# A nanobody at the helix and strand edge of PssE

A glutamate projects from a helix of the target, PssE from Altererythrobacter, and meets a threonine and a tyrosine of the starting nanobody. Beside it lie short strands and their connecting loops. All structures and binding effects here are model predictions, and experiments might show otherwise.

Target: MILVTVGTQLPFDRLVQAMDAIQPGLGIEVIAQNWTGSYQPQNIAVQERFGPAEFEQLARHAALIVAHAGIGSVLTARRLGKPIVLMPRTAGFGEHRSDHQLATARKLVGKPGVFIAMDEAELPGAIAKGLAAGDISTAENRGARQLVDAVAEFIHEGGTR

Starting nanobody: QVQLQESGGGLVQPGGSLRLSCAASGSISSLYGVGWYRQPPGKQREWVATIYRSDYQTYADSVKGRFAISRDNAKNTVYLQMNDLKPEDTAVYYCNARRGGAESWGQGTQVTVSS

The predicted pose of the binder on its target:
């Protein structure tokens, strides 16, 4: 099972629509948290939000998390030892007020268990890498925790543009 | 639009068992998730359990190990087997189904656990 999340602040129909198009070729159940998104998928499950306990269980069960490039999604994946594919929102599509998610994604390139798709065309390749990687070991998770701390530090400093 | 009807509620002693049924007016195999919620007296409605199209099941911590959600696609029915019932399980139990962005609720069935 692949868990998709767009966070709980803004919709991200471009990601949900891309995952819907990809799902038939994967043959894996895809469950998406789409917030206030309006896209009506044909091949994947969508729900506006999940309660914390339900989301936790879905995330622990998932073989891969696919998410917007938000810090909350990265922190969840690290805590659970899950591989994550990040696709950033862009201001050019009206998906965010700024390109902060692009900057976050670029900072995370090459980090253990983190795979980046800069757009929907890169999603299939990033998903294949994430599924092949599998769950993050305890030792690797400690290194990924330092990564999450570095991203958190970057966000504190990002208050100075 | 899916119509849902719950049944199987009633009065039971602590430690007893009940099985709730949720009958759907259409095919449940097309539903992305079917869940059970409950509203205890004087409290807000709370999530209990969900079954997904893949048969993966999720449970609230308060019922895990005591309750089991299941489905029969041929009968278009989802079940909640409730074992080792406690007074805290006293509530109106609601069935919920999701298809895309659409959500359907049943009318509810009362479960009362009392000595």
């Amino acid at each position: 099972m692949i868990l998709v999340t767009v966070g709980t602040q803004l919709p991200f129909d471009r990601l949900v629509q891309a995952m819907d198009a990809i799902q038939p070729g994967l043959g894996i159940e895809v469950i998406a948290q789409n917030w206030t998104g309006s896209y009506q998928p044909q091949n994947i499950a969508v729900q506006e939000r999940f309660g914390p306990a339900e989301f936790e269980q879905l995330a622990r069960h998932a073989a891969l998390i696919v998410a917007h490039a938000g810090i909350g999604s990265v922190l969840t994946a690290r805590r659970l030892g899950k591989p994550i594919v990040l696709m950033p929102r862009t201001a050019g599509f009206g998906e965010h007020r700024s390109d902060h998610q692009l900057a976050t994604a670029r900072k995370l390139v090459g980090k253990p268990g983190v795979f980046i798709a800069m757009d929907e065309a890169e999603l299939p390749g990033a998903i294949a890498k994430g599924l092949a990687a599998g769950d993050i070991s305890t030792a690797e998770n400690r290194g990924a925790r330092q990564l999450v701390d570095a991203v958190a530090e970057f966000i504190h400093e990002g208050g100075t543009r | 639009q899916v119509q849902l009807q719950e049944s199987g509620g009633g009065l039971v002693q602590p430690g007893g068992s009940l099985r709730l049924s949720c009958a759907a007016s259409g095919s449940i195999s097309s539903l992305y998730g079917v869940g059970w919620y409950r509203q205890p007296p004087g409290k807000q409605r709370e999530w209990v359990a969900t079954i997904y199209r893949s048969d993966y099941q999720t449970y609230a911590d308060s019922v895990k190990g005591r309750f089991a959600i299941s489905r029969d696609n041929a009968k278009n029915t989802v079940y909640l087997q409730m074992n080792d019932l406690k007074p805290e399980d006293t509530a109106v139990y609601y069935c919920n189904a999701r298809r895309g962005g659409a959500e359907s609720w049943g009318q509810g069935t009362q479960v009362t656990v009392s000595s």

Numbering runs sequentially along each chain, without an antibody scheme. Each mutant is built on, and compared with, the best design so far, called the working design.

## The target's loops and strand edge

With G101K in place, the binder appears to outbind the starting design. Gly101, in CDR3, only grazes the target, whereas lysine lies against the target's Thr36 and hydrogen-bonds to its backbone. The added reach probably helps, though the whole pose also shifts. This becomes the working design.

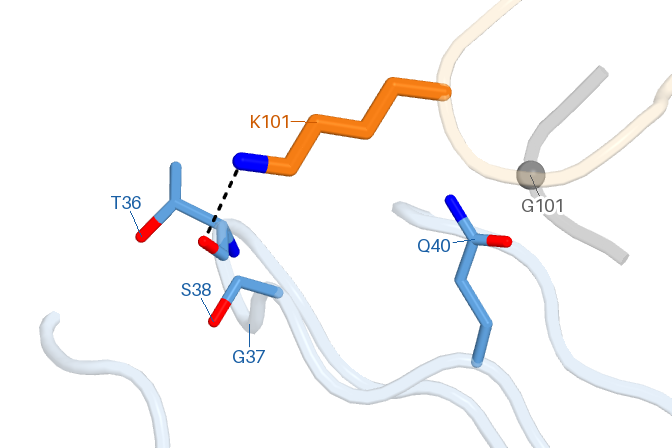
G101K near the target's Thr36 and Gly37, with the old side chain gray, the new one orange and target residues blue. Throughout, dashed lines are the polar contacts of just the one model drawn; the text follows the consensus of the predictions, so the two can differ.

For Y32V, in CDR1, the predicted consequence is a large loss of binding. The binder's Tyr32 rests on the target's Pro41, Ala45 and Val46 and hydrogen-bonds to the Pro41 backbone. Valine still covers the strand, now including Gln47, but loses Pro41, suggesting that tyrosine's length or hydroxyl matters.

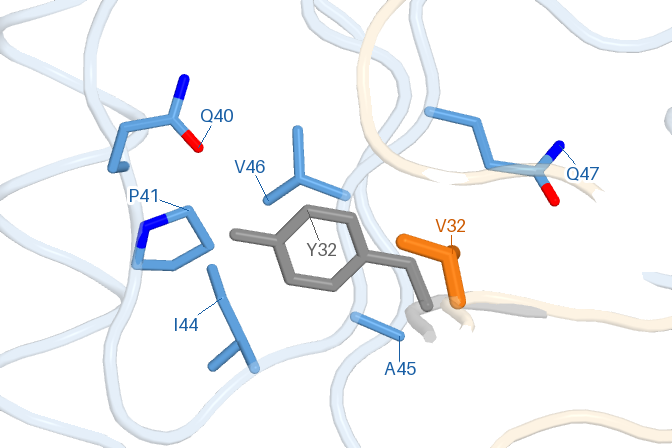
Y32V beside the target's Pro41, Ala45, Val46 and Gln47.

The mutant combining Y32F and R98K is predicted to be a much weaker binder than the working design. Phenylalanine also leaves the target's Pro41, and settles against Ile31, Phe50 and the strand from Ala45 to Gln47. In CDR3, Lys98 lies on the target's Gln47 as arginine did. Either substitution could be responsible, so Tyr32 and Arg98 both stay.

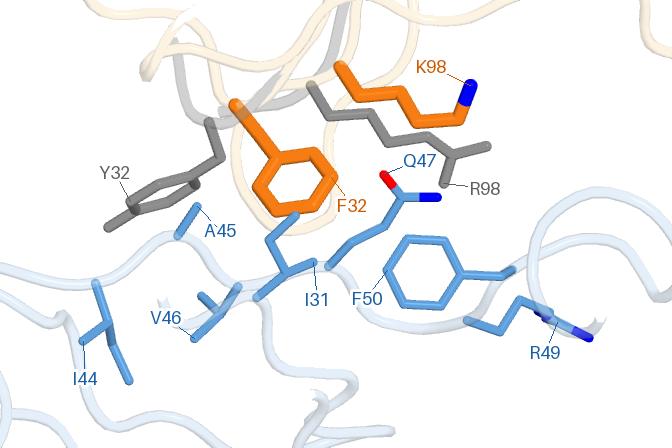
Y32F and R98K with the target's Ile31, Ala45, Val46, Gln47 and Phe50.

## CDR2 and the target's helix

The T50I mutant is expected to lose affinity. The binder's Thr50, in CDR2, hydrogen-bonds to Glu54, the target's helix glutamate, while isoleucine hardly reaches it. A hydrocarbon side chain cannot donate a hydrogen bond to a carboxylate, which likely explains the loss.

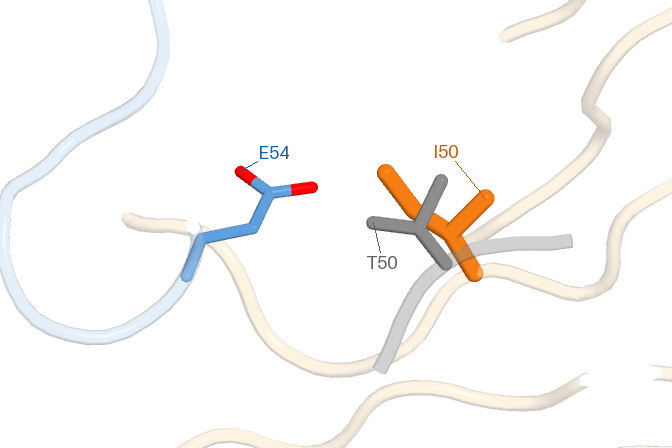
T50I opposite the target's Glu54.

Y56L with Y59G, both in CDR2, gives a much stronger predicted hit and the next working design. Tyr56 lies across the target's Met1, Glu29 and Ile31, whereas leucine turns to His61 on the helix. Position 59 only brushes the target's Gln57 before and after. Nearby, the binder's Ser54 gains a backbone hydrogen bond to Glu29, and its Thr58 settles on Gln57. The loop may fit better overall, but neither substitution can be credited alone.

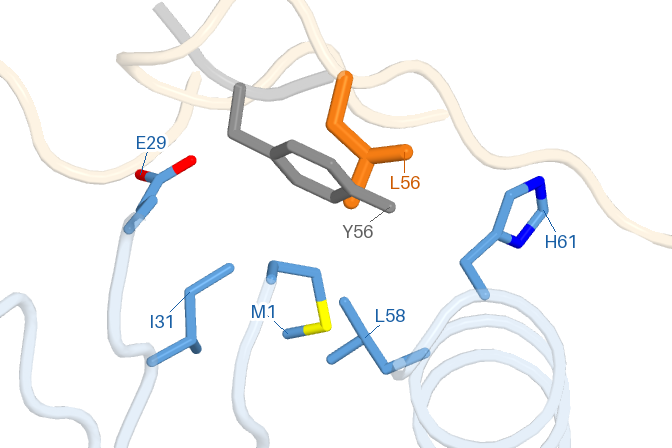
Y56L among the target's Met1, Glu29, Ile31 and His61.

## Around the target's Glu29, Ala45 and Gln47

The predicted outcome of R53L, in CDR2, is a large loss of binding. Arg53 only skims the target's Glu29 and the stretch from Asn43 to Ala45, and Leu53 actually adds a backbone hydrogen bond to Glu29. Elsewhere, the binder's Trp47 and Asp61 lose their hold on Gln57. The local contacts do not explain the loss, though a purely hydrophobic side chain may suit these polar surroundings poorly.

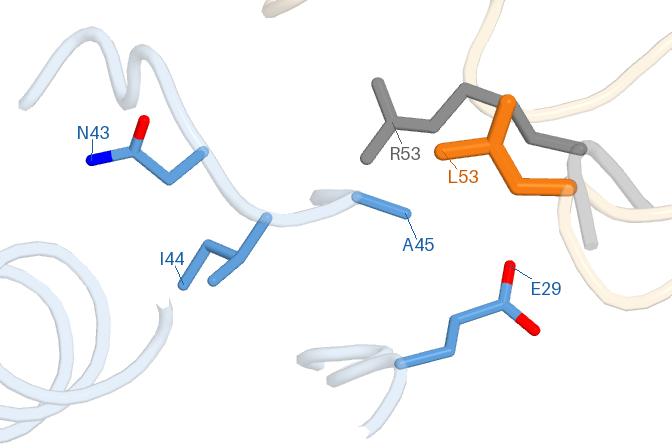
R53L near the target's Glu29, Asn43, Ile44 and Ala45.

With R98I in place, the binder appears to fall far short of the working design. Here the binder's Arg98 packs against and hydrogen-bonds to the target's Gln47, and forms a salt bridge with Glu54, linking strand and helix. Isoleucine can supply neither polar interaction. The mutant has no reliable modelled pose, so its contacts cannot be read.

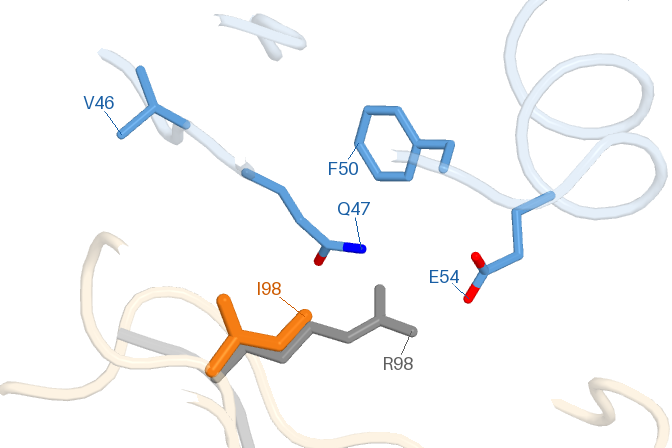
R98I with the target's Gln47, Phe50 and Glu54.

R53Y makes no real difference to predicted complex formation. Unlike the loosely engaged arginine, tyrosine lies against the target's Glu29 and Ala45 and hydrogen-bonds to the backbones of Val30 and Ala45. Meanwhile, the binder's Tyr32 loses Ala45 and Val46, so gains and losses may cancel. Position 53 apparently needs no positive charge, and since tyrosine succeeds where leucine does not, a long side chain with a polar tip may be what counts. Arg53 stays.

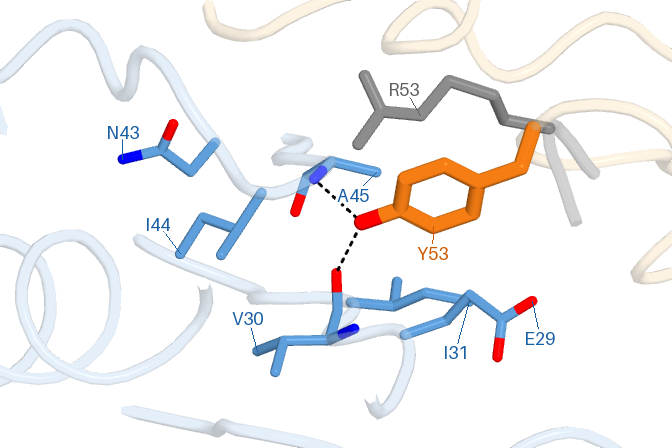
R53Y beside the target's Glu29, Val30 and Ala45.

The mutant carrying Y32R and L56Y is modelled as a much weaker binder. It swaps the ring resting on the target's Ala45 and Val46 for a flexible, charged chain, and replaces the leucine against His61 with the original tyrosine. No trustworthy pose emerges. The result fits the earlier losses at position 32, but the substitution at 56 could contribute too.

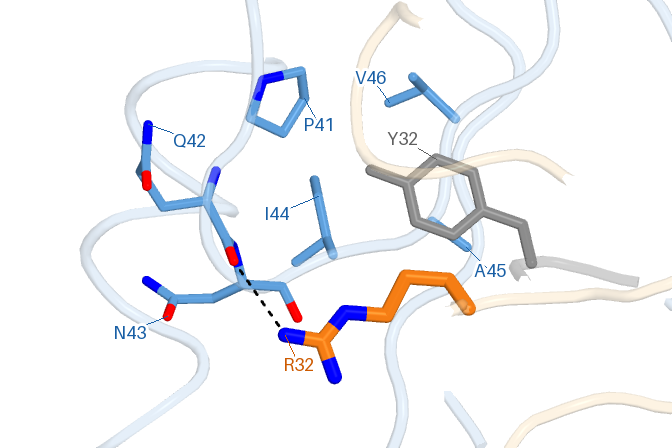
Y32R beside the target's Pro41, Ile44, Ala45 and Val46.

## The target's Asn34 loop and helix face

The mutant with S54K and K101H is expected to gain affinity, and it becomes the working design. Lys101 hydrogen-bonds to the backbones of the target's Trp35 and Gly37. Histidine keeps the Trp35 bond, adds one to Asn34, and packs against Asn34, Thr36 and Glu48. In CDR2, Lys54 gives up serine's hydrogen bonds to the target's Glu29, while the neighbouring Arg53 forms a salt bridge with that glutamate. The snug, polar histidine ring is an attractive explanation, but the two substitutions are not tested separately.

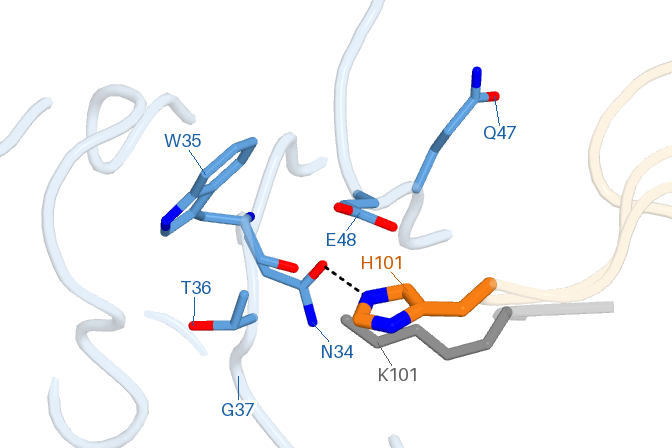
K101H against the target's Asn34, Trp35, Thr36 and Glu48.

T58V with H101G gives a weaker predicted hit. Valine, similar in shape to threonine, keeps the packing on the target's Gln57, Leu58 and His61. Glycine abandons all of histidine's contacts and only grazes Val46. That makes position 101 the likelier cause, although this mutant cannot prove it.

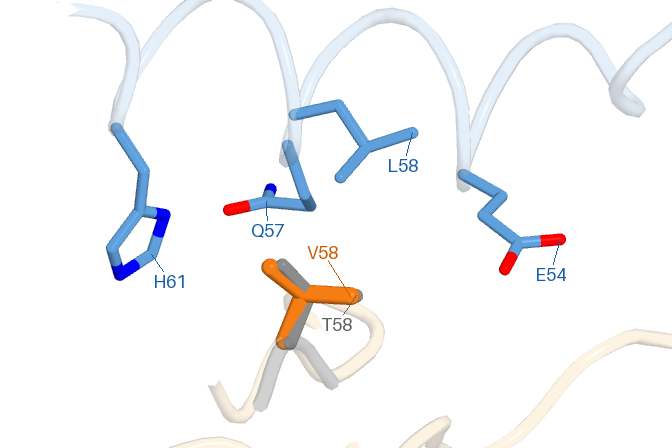
T58V facing the target's Gln57, Leu58 and His61.

## The surface between the target's Glu29 and Glu54

The computed outcome of R98T is a large loss of binding. Threonine preserves both the packing and the hydrogen bond with the target's Gln47, but lacks arginine's salt bridge to Glu54. Contact with Gln47 therefore seems insufficient. Together with R98I, this points to arginine's reach and charge.

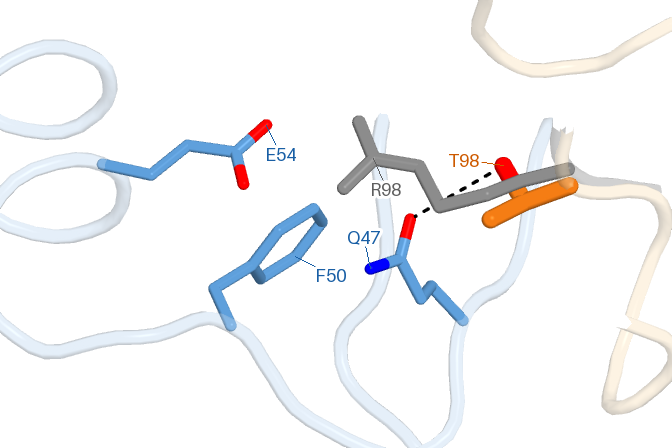
R98T with the target's Gln47, Phe50 and Glu54.

With L56G in place, the binder appears to match the working design. Leucine, which now rests on the target's Met1, gives way to a glycine whose backbone hydrogen-bonds to Glu29. The binder's Arg53 loses its salt bridge, while its Tyr32 regains Pro41. The leucine side chain looks dispensable, so its own packing probably does not explain the earlier gain from Y56L with Y59G. With no improvement, Leu56 stays.

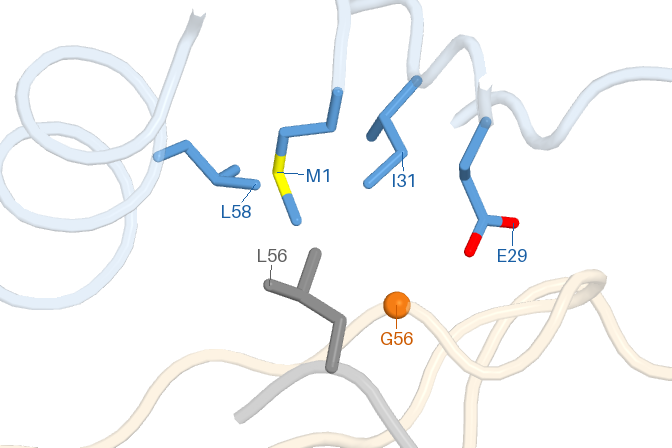
L56G near the target's Met1, Glu29 and Ile31.

For T58I, the predicted effect on complex formation is negligible, and Thr58 stays. Isoleucine retains the target's Gln57 and His61 but loses Leu58. The threonine hydroxyl seems unnecessary, which strengthens the suspicion that H101G caused the loss when paired with T58V.

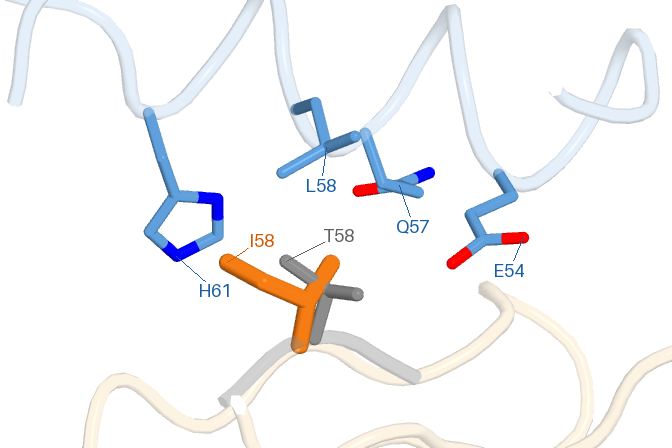
T58I facing the target's Gln57, Leu58 and His61.

The Y52T mutant, in CDR2, is predicted to be a much weaker binder. Tyr52 packs against the target's Ile31 and Leu58 while hydrogen-bonding to Glu54. Threonine keeps Ile31 and bonds to Glu29 instead, but loses both helix contacts. It is probably too short to cover the hydrophobic patch and deliver a hydroxyl to Glu54.

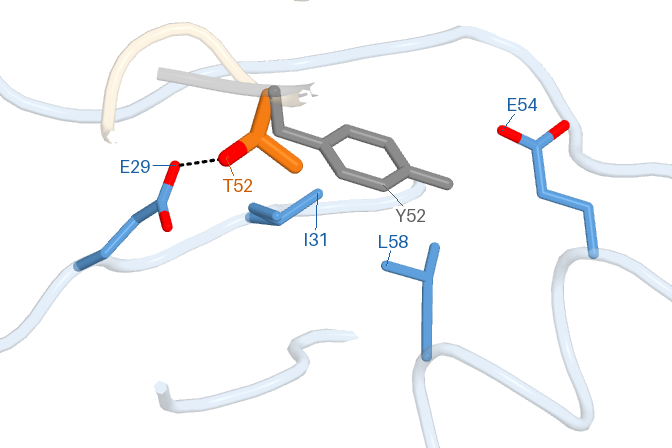
Y52T among the target's Glu29, Ile31, Glu54 and Leu58.

## The interface as a whole

The best design is the working design established by S54K and K101H. It differs from the start by S54K, Y56L, Y59G and G101H, and is predicted to bind far better, with a confidently modelled interface.

Final nanobody: QVQLQESGGGLVQPGGSLRLSCAASGSISSLYGVGWYRQPPGKQREWVATIYRKDLQTGADSVKGRFAISRDNAKNTVYLQMNDLKPEDTAVYYCNARRGHAESWGQGTQVTVSS

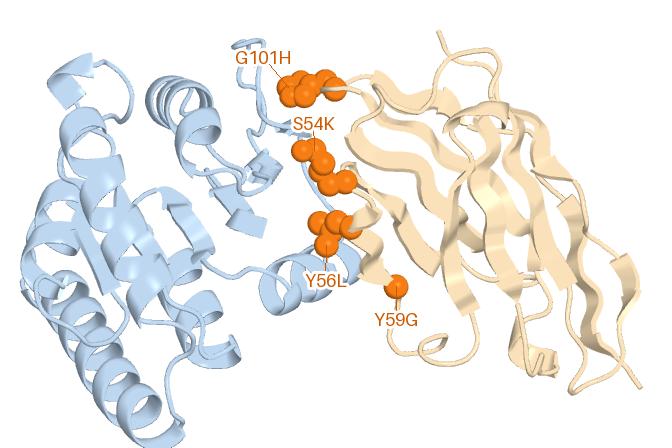
The final complex, with the target pale blue, the binder pale orange and side chains that differ from the start shown as orange spheres.

The predictions favor a binder that surrounds the target's Glu54 with polar partners: a small hydroxyl side chain at 50, a tyrosine at 52 that also covers Ile31 and Leu58, and an arginine at 98 that also holds Gln47. They favor tyrosine at 32 against Ala45 and Val46, and a side chain at 101, such as histidine or lysine, that can hydrogen-bond to the loop around Trp35. The framework's Trp47 and Asp61 also meet the helix, but their importance is untested.

There is more freedom at binder position 53 (arginine or tyrosine), 56 (leucine or glycine) and 58 (threonine or isoleucine). The predictions argue against shortening Tyr32, Tyr52 or Arg98, leaving glycine at 101, or placing isoleucine at 50 or leucine at 53.